Tuning a nanobody against a phage head closure protein

The surface covered by this nanobody is a patch of strands and neighbouring loops on a phage head closure protein from Erysipelothrix. It presents aliphatic and aromatic side chains alongside polar residues and exposed backbone.

Target sequence: MNIPKSKSSTSIPSYTSGKIELYEENQTRGDYPLDYLKPLFVAIWYNEISIGDKLKFEFETRSNHEVRKIRIQQIPNIDSRYVVKLEEVYYRIFNIFHGYDKNGFAISDITLTYYPNPILEV

Starting nanobody: EVQLVESGGGLVQPGGSLRLSCAASGRTSSLNIRAWFRQAPGQEREFVAGIFWTLRYPLYADSVRGRFTNSRDNSKNTLYLQMNSLRAEDTAVYYCAAGRVAVLDLSEVRRPEYYWGQGTLVTVSS

This is the structural model for those sequences.
């Protein structure tokens, strides 16, 4: 396995799990509005991180859908309005924390829940 | 076909302020970043500030952080650069640029192929 030296230096956060893409949820006009996803053309490197046992348990008792938690570079403009495409699956942002890691680098930690039946902007 | 038109350059004293504007026209919907670069005589063109358009996420070179502010007006398809606390070393031709980067990363915004404006001269002199 080759780990790039520049991504794995001692104190700098590593974002090697892949990239996410951001979408904005909008609605069609009219009497029967449908939710659809508009791409923002923004991709961000992420690393998957562990979910606390309490939160994982709460979701597993309510739903059969996985909960995922990721870390990205801090981007304060991201909030729960956005939908995340990760590995060809769409996720709603359940929670986002904008803070710092133990080494003082700015990060955003995002808890993701499954987004069923996405309708994409044509 | 994408056209970028800068305005707002001029002569200003050290410590002063200027506001640059860059109006875009043409097919800009697939371009995810707008940026300001500058070029002083005898130097390479350098990144100053950028913004990921749809997310409204600004990026700054270290030399201007805290003094310059990038912003956008989507209804006018216009990028702004508010320059405060200007210094002699800020003297340059400032270029507006629009492009597409694969990933939100500072190294990517310094390299991508851009559409360029014609530039506007900023001179900081007493």
């Amino acid at each position: 396995m080759n780990i790039p030296k520049s991504k794995s230096s001692t104190s700098i956060p590593s974002y090697t799990s892949g990239k996410i893409e951001l979408y904005e949820e909008n609605q069609t006009r009219g009497d029967y509005p449908l939710d659809y996803l508009k791409p923002l053309f923004v991709a961000i490197w992420y690393n998957e991180i562990s979910i606390g046992d309490k939160l994982k348990f709460e979701f597993e008792t309510r739903s059969n859908h996985e909960v995922r938690k990721i870390r990205i570079q801090q981007i304060p403009n991201i909030d729960s309005r956005y939908v995340v495409k990760l590995e060809e699956v769409y996720y709603r942002i359940f929670n986002i924390f904008h803070g710092y890691d133990k080494n003082g680098f700015a990060i955003s930690d995002i808890t993701l829940t499954y987004y069923p039946n996405p309708i994409l902007e044509v | 076909e994408v056209q970028l038109v800068e305005s707002g350059g001029g002569l200003v004293q050290p410590g002063g302020s200027l506001r640059l504007s860059c109006a875009a026209s043409g097919r800009t919907s697939s371009l995810n970043i707008r940026a300001w670069f500058r070029q002083a005589p005898g130097q390479e063109r350098e990144f100053v500030a950028g913004i990921f358009w749809t997310l409204r996420y600004p990026l700054y070179a270290d030399s201007v952080r805290g003094r310059f502010t990038n912003s956008r007006d989507n209804s006018k398809n216009t990028l702004y650069l508010q320059m405060n606390s200007l210094r002699a070393e800020d003297t340059a031709v400032y270029y507006c640029a629009a492009g597409r980067v694969a990933v939100l990363d500072l190294s990517e915004v310094r390299r991508p192929e851009y559409y360029w404006g014609q530039g506007t001269l900023v001179t900081v002199s007493s």

Residues are numbered sequentially along each chain, not by an antibody scheme. All structures here are computed, and each effect on binding is predicted by scoring them, not measured.

At the start, binder N32 in CDR1 hydrogen bonds to the backbone of target F41. In CDR2, T54 rests on target L40 and bonds to its backbone, while L55 lies among target L22, V42, N77, I78 and Y82. Binder L55 and R56 make backbone hydrogen bonds to target N77, and binder Y57 covers target I75 and bonds to the backbone of Q74. In CDR3, V103 lies against target A43, I44 and W45, while L104 meets target I75 and pairs its backbone with that of A43. Each mutant is built from and compared with the reference, the best design so far.

1. R56G+V103D is predicted to bind far worse than the start, which remains the reference. The model cannot place this mutant reliably. Binder V103 lay against target A43, I44 and W45, where aspartate would probably shed water without gaining a good partner. Glycine at 56 may also loosen the backbone that bonds to target N77. Either mutation could be responsible.

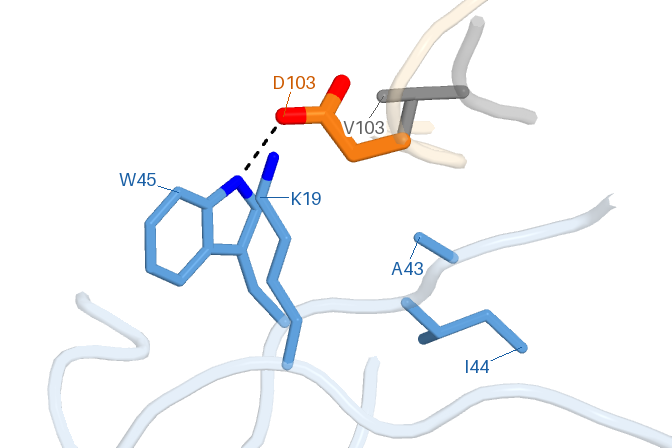
V103D near target K19, A43, I44 and W45, with the old side chain gray, the new one orange and target residues blue. Each close-up shows one of several predicted models, with close polar atoms joined by dashes; only those that persist from model to model count as bonds in the text.

2. T54L+A102D outperforms the start in silico and becomes the reference. Leucine at binder position 54 gives up the hydrogen bond to target L40 but covers F41 as well as L40, so added nonpolar contact plausibly outweighs the lost bond. Binder A102 only grazed target A43, and D102 grazes K19 and A43. Binder L55 loses touch with target Y82. The gain cannot be assigned to either mutation alone.

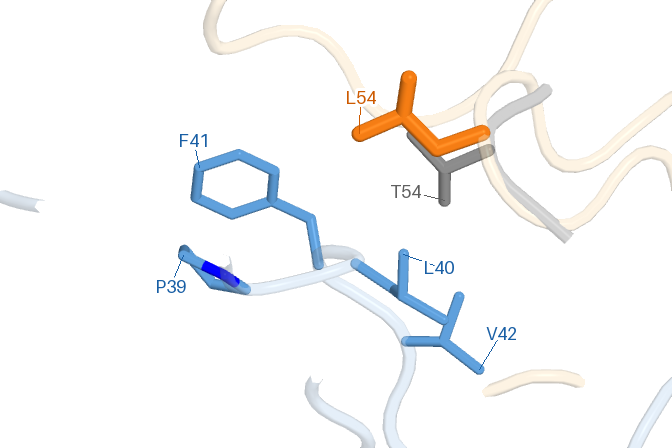
T54L beside target P39, L40, F41 and V42.

3. R56E+Y57F is superior by the score, and both mutations are carried forward. The contacts do not explain why: binder position 56 keeps its backbone bond to target N77, and 57 stays on target I75. Glutamate might suit the charge of target R81, which lay near R56 at the start, although that close approach had already gone in the preceding reference.

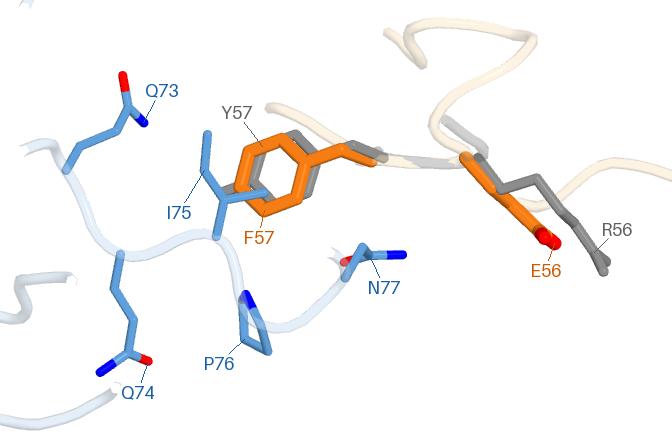
R56E and Y57F along target Q73 to N77.

4. F57Y+L104I+E108D is about level with the reference by the score and is not kept. Binder Y57 adds target N77 to its contact with I75, and binder L55 regains target Y82. Binder I104 retains target V42, I44 and the backbone bond with A43 but loses I75. Neither acidic residue at 108 touches the target consistently. Gains and losses may simply cancel.

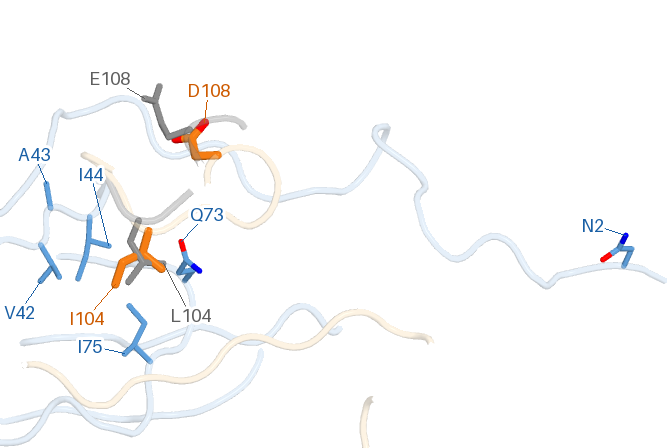
L104I and E108D with target N2, V42, A43, I44 and I75.

5. F52L+F57Y is less likely to bind, by the model, so the reference stands. Binder F52 rested on target V42, whereas leucine finds no lasting contact. Binder Y57 spreads over target I75, P76 and N77, binder L55 exchanges target L22 for Y82, and binder L104 loses target V42. Since F57Y also appeared in the neutral mutant 4, losing the ring at 52 is the likelier cause.

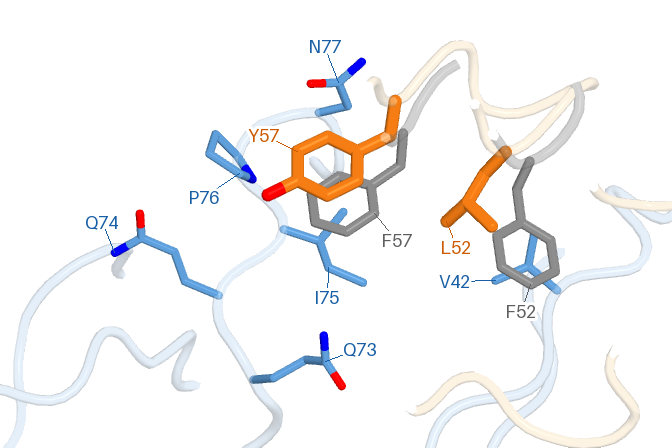
F52L and F57Y near target V42, I75, P76 and N77.

6. L55I+L104I underperforms in silico and is set aside. Both positions keep their backbone hydrogen bonds, but binder I55 no longer packs against target L22 and N77, and binder I104 keeps target V42 while losing I44 and I75. Isoleucine is as large as leucine but branches nearer the backbone, which suggests a problem of shape. Mutant 4 tolerated L104I, so suspicion falls more on L55I.

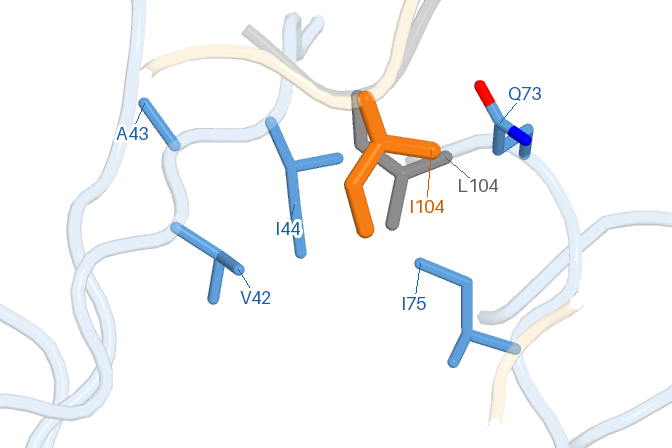
L104I among target V42, A43, I44 and I75.

7. D102S+L106N is far inferior by the score and is dropped. In the reference, binder D102 pairs its backbone with that of target A43, which S102 merely brushes. Binder position 106 has no persistent target contact either way. Serine has the same backbone groups as aspartate, so the effect may be indirect, perhaps through the shape of CDR3. The contacts hardly account for so large a loss.

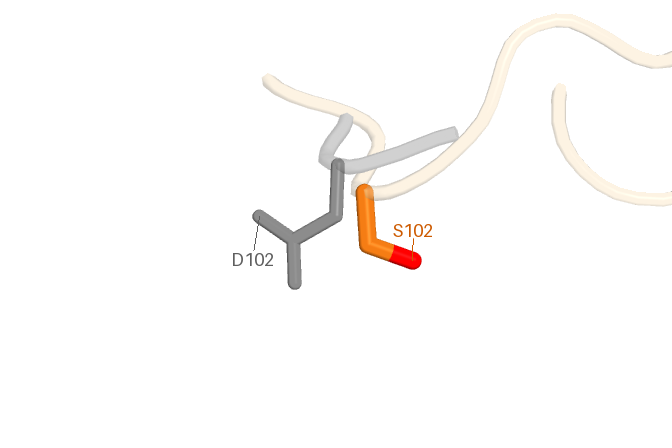
D102S on the binder, with no target residue near enough to draw.

8. F52Y+F57Y+L104I is predicted to bind better and becomes the reference. Binder Y52 stays on target V42, binder Y57 touches target N77 as well as I75, and binder L55 recovers target Y82. This time binder I104 retains target V42, I44 and I75, along with the A43 backbone bond. Comparison with mutant 4 hints that F52Y helps the loops settle together, but that mutant also carried E108D, so the effect is not isolated.

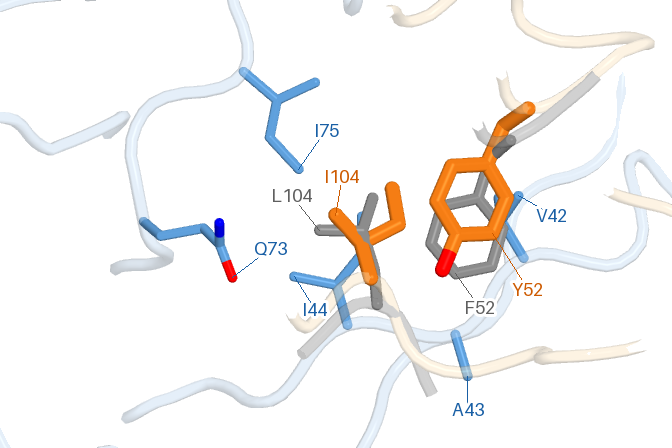
F52Y and L104I near target V42, A43, I44 and I75.

9. N32S+Y57G+I104N is far less likely to bind, by the model, and is not kept. No dependable binding geometry emerges, so only the old contacts can guide us. Serine at binder position 32 may be too short to reach the backbone of target F41, glycine removes the ring that covered target I75 and N77, and asparagine brings a polar amide to target V42, I44 and I75.

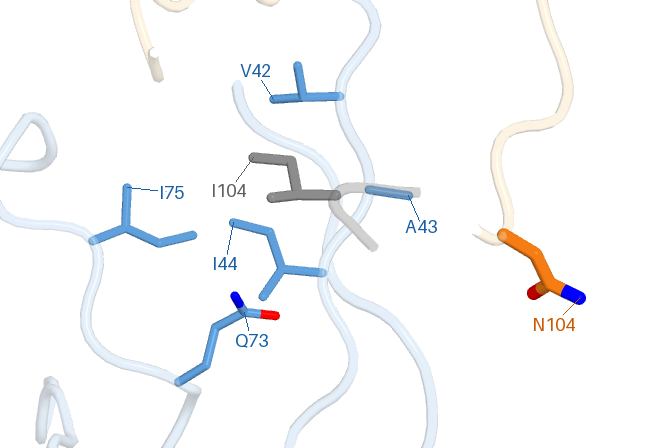
I104N overlaid on the reference pose, by target V42, I44 and I75.

10. L54T+V103D+I104G underperforms heavily in silico, leaving the reference unchanged. Its position on the target is uncertain. In the reference, binder L54 covers target L40 and F41, binder V103 meets target W45, and binder I104 lies across target V42, I44 and I75. Substituting a smaller polar residue, a charge and a glycine probably strips away much of this hydrophobic contact.

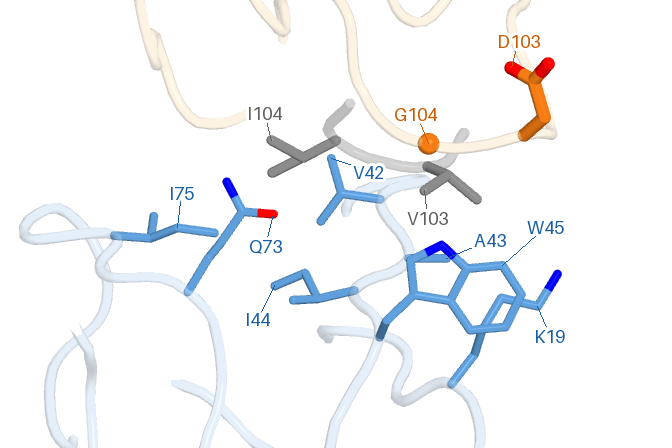
V103D and I104G overlaid on the reference pose, near target V42, I44, W45 and I75.

11. Y52N+Y57F is predicted to bind far worse and is discarded. Binder Y52 covered target V42 and binder Y57 met target I75 and N77, but the mutant yields no trustworthy complex. Phenylalanine at 57 served in an earlier reference, which points toward Y52N. As in mutant 5, a smaller residue without a ring may fail to cover V42.

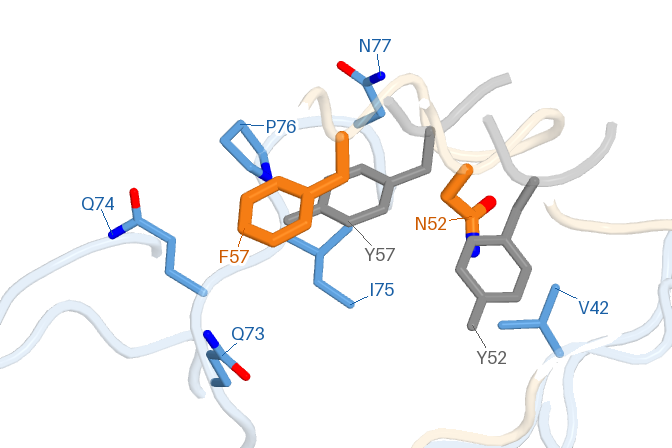
Y52N and Y57F with target V42, I75 and N77.

12. L54V+V103W+I104M is much inferior by the score, and the reference holds. Binder V54 keeps target L40 but loses F41. Binder W103 reaches target K19 as well as W45, and binder M104 keeps its packing partners but loses the backbone bond with target A43. Elsewhere, binder L55 gains target I75, binder Y57 bonds to target Q73, and binder R100 meets target F41. However, binder Y52 leaves target V42, and target N77 loses both the packing of L55 and the backbone bond from E56. Added bulk in CDR3 may shift the binder, creating contacts that do not repay those it breaks.

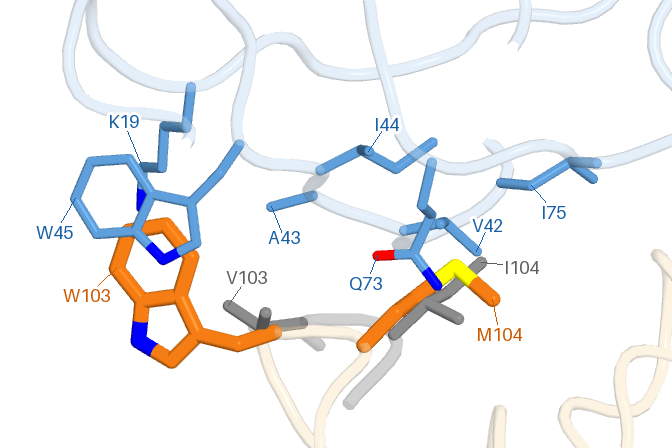
V103W and I104M against target K19, V42, A43, I44, W45 and I75.

13. S29T+N32R+I104T makes binding far less likely, by the model, and is rejected. The mutant has no well-defined placement. Binder S29 had no stable target contact, so the other mutations are stronger suspects. Arginine may be too long to reproduce the bond from binder N32 to target F41, and threonine offers target V42, I44 and I75 less nonpolar surface.

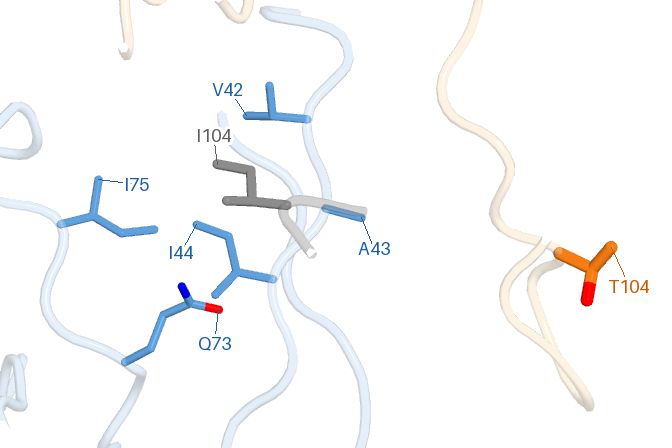
I104T overlaid on the reference pose, beside target V42, I44 and I75.

14. N32I+Y52N underperforms by a wide margin in silico and is not adopted. The model settles on no convincing arrangement. Isoleucine cannot make the side-chain hydrogen bond from binder position 32 to target F41, and Y52N again takes the ring off target V42. Because Y52N also featured in mutant 11, this result says little about N32I alone.

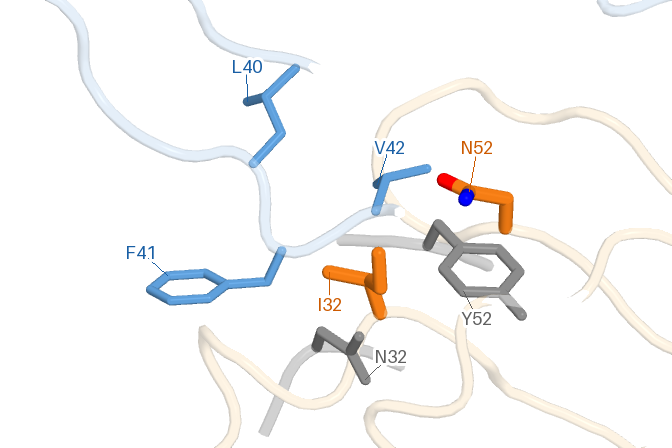
N32I and Y52N near target L40, F41 and V42.

15. With Y57S+V103W, predicted binding is far worse, so the reference stays. No reliable complex is found. Serine probably cannot cover target I75 and N77 as binder Y57 did, and tryptophan may crowd the spot where binder V103 met target W45. Both mutants carrying V103W fare badly, though neither tests it alone.

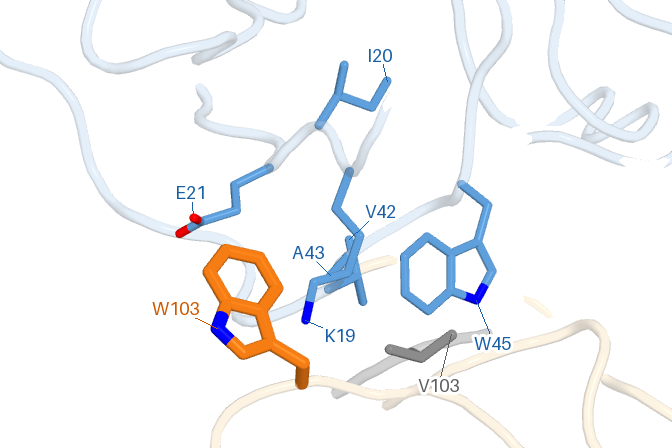
V103W overlaid on the reference pose, near target K19, E21, A43 and W45.

16. L55T+I104M is far inferior by the score and is left behind. Its docking is unresolved. Binder L55 reached target L22, N77 and Y82, and threonine, shorter and branched like the isoleucine of mutant 6, probably cannot. Flexible methionine at 104 may also brace the backbone bond with target A43 less well, as mutant 12 hinted.

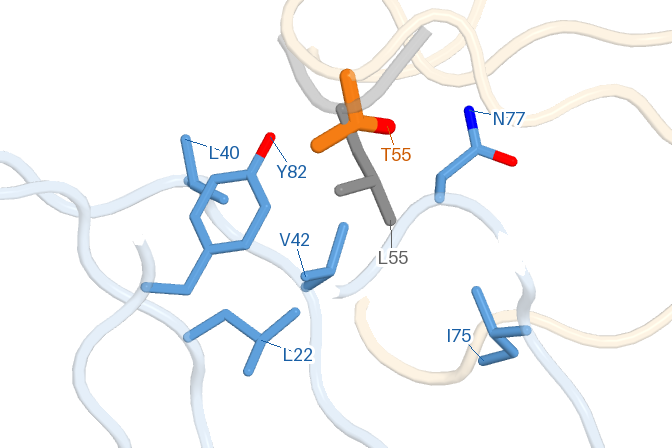
L55T overlaid on the reference pose, among target L22, N77 and Y82.

17. S29A+L54Y is predicted to bind worse and does not replace the reference. Binder A29 skims target F41, where serine had no regular contact, and binder Y54 covers target L40 and F41 as leucine did. Binder S30, L55 and V103 gain target F41, V42 and A43 respectively, but binder Y52 loses V42 and binder L55 its packing with target L22 and N77. The larger residue at 54 may displace its CDR2 neighbours.

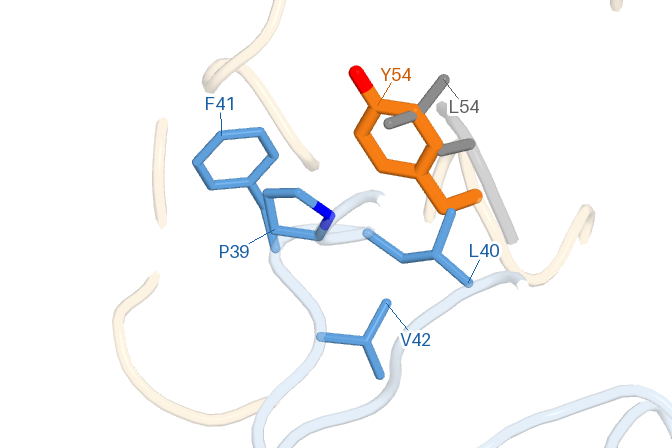
L54Y beside target P39, L40, F41 and V42.

18. L54Y+L55H+I104M is much less likely to bind, by the model, and is not kept. The mutant cannot be positioned with confidence. Histidine brings a polar ring to where binder L55 met target L22, N77 and Y82, plausibly a poor fit. L54Y, over target L40 and F41, and I104M, over target V42, I44 and I75, both appeared in earlier losses, so the blame may be shared.

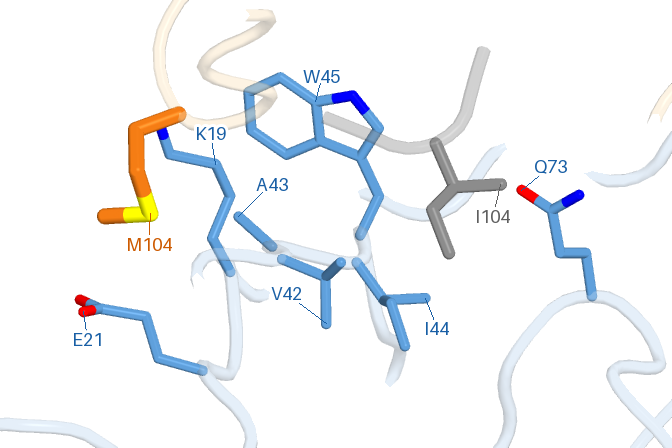
I104M overlaid on the reference pose, near target V42, A43, I44 and I75.

The best design is mutant 8, which carries F52Y+T54L+R56E+A102D+L104I relative to the start, position 57 having returned to tyrosine. It is predicted to bind far better than the starting nanobody, and its interface is modelled with confidence.

Final nanobody: EVQLVESGGGLVQPGGSLRLSCAASGRTSSLNIRAWFRQAPGQEREFVAGIYWLLEYPLYADSVRGRFTNSRDNSKNTLYLQMNSLRAEDTAVYYCAAGRVDVIDLSEVRRPEYYWGQGTLVTVSS

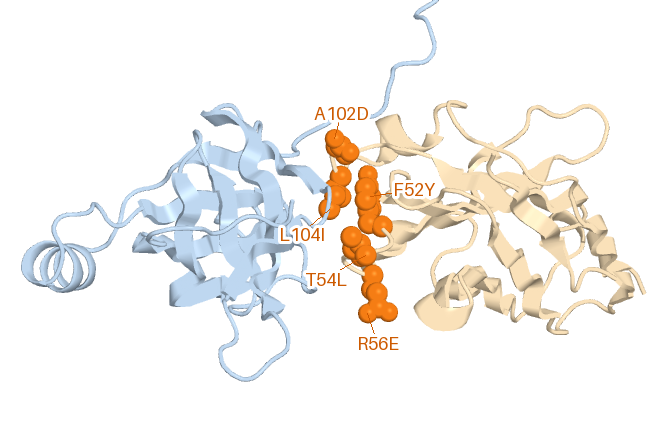
The final complex, with the target pale blue, the binder pale orange and side chains that differ from the start as orange spheres.

The predictions favor a binder that fits hydrophobic side chains closely to this patch while preserving hydrogen bonds to its backbone. In CDR2, they favor an aromatic residue at 52 over target V42, leucine at 54 over target L40 and F41, leucine at 55 against target L22, N77 and Y82, and an aromatic residue at 57 over target I75. The best combination uses tyrosine at both aromatic positions. In CDR3, they favor compact valine at 103 against target W45, and isoleucine or leucine at 104 across target V42, I44 and I75.

Around that core, the favored design keeps binder N32 bonded to target F41, the backbones of binder L55 and E56 bonded to target N77, and those of binder D102 and I104 paired with target A43. The predictions argue against glycine or small polar or charged residues at the packing positions, branching near the backbone at 55, extra bulk at 54 or 103, methionine at 104, and the pair D102S+L106N. Every mutant combined mutations, so these preferences for single positions remain inferences.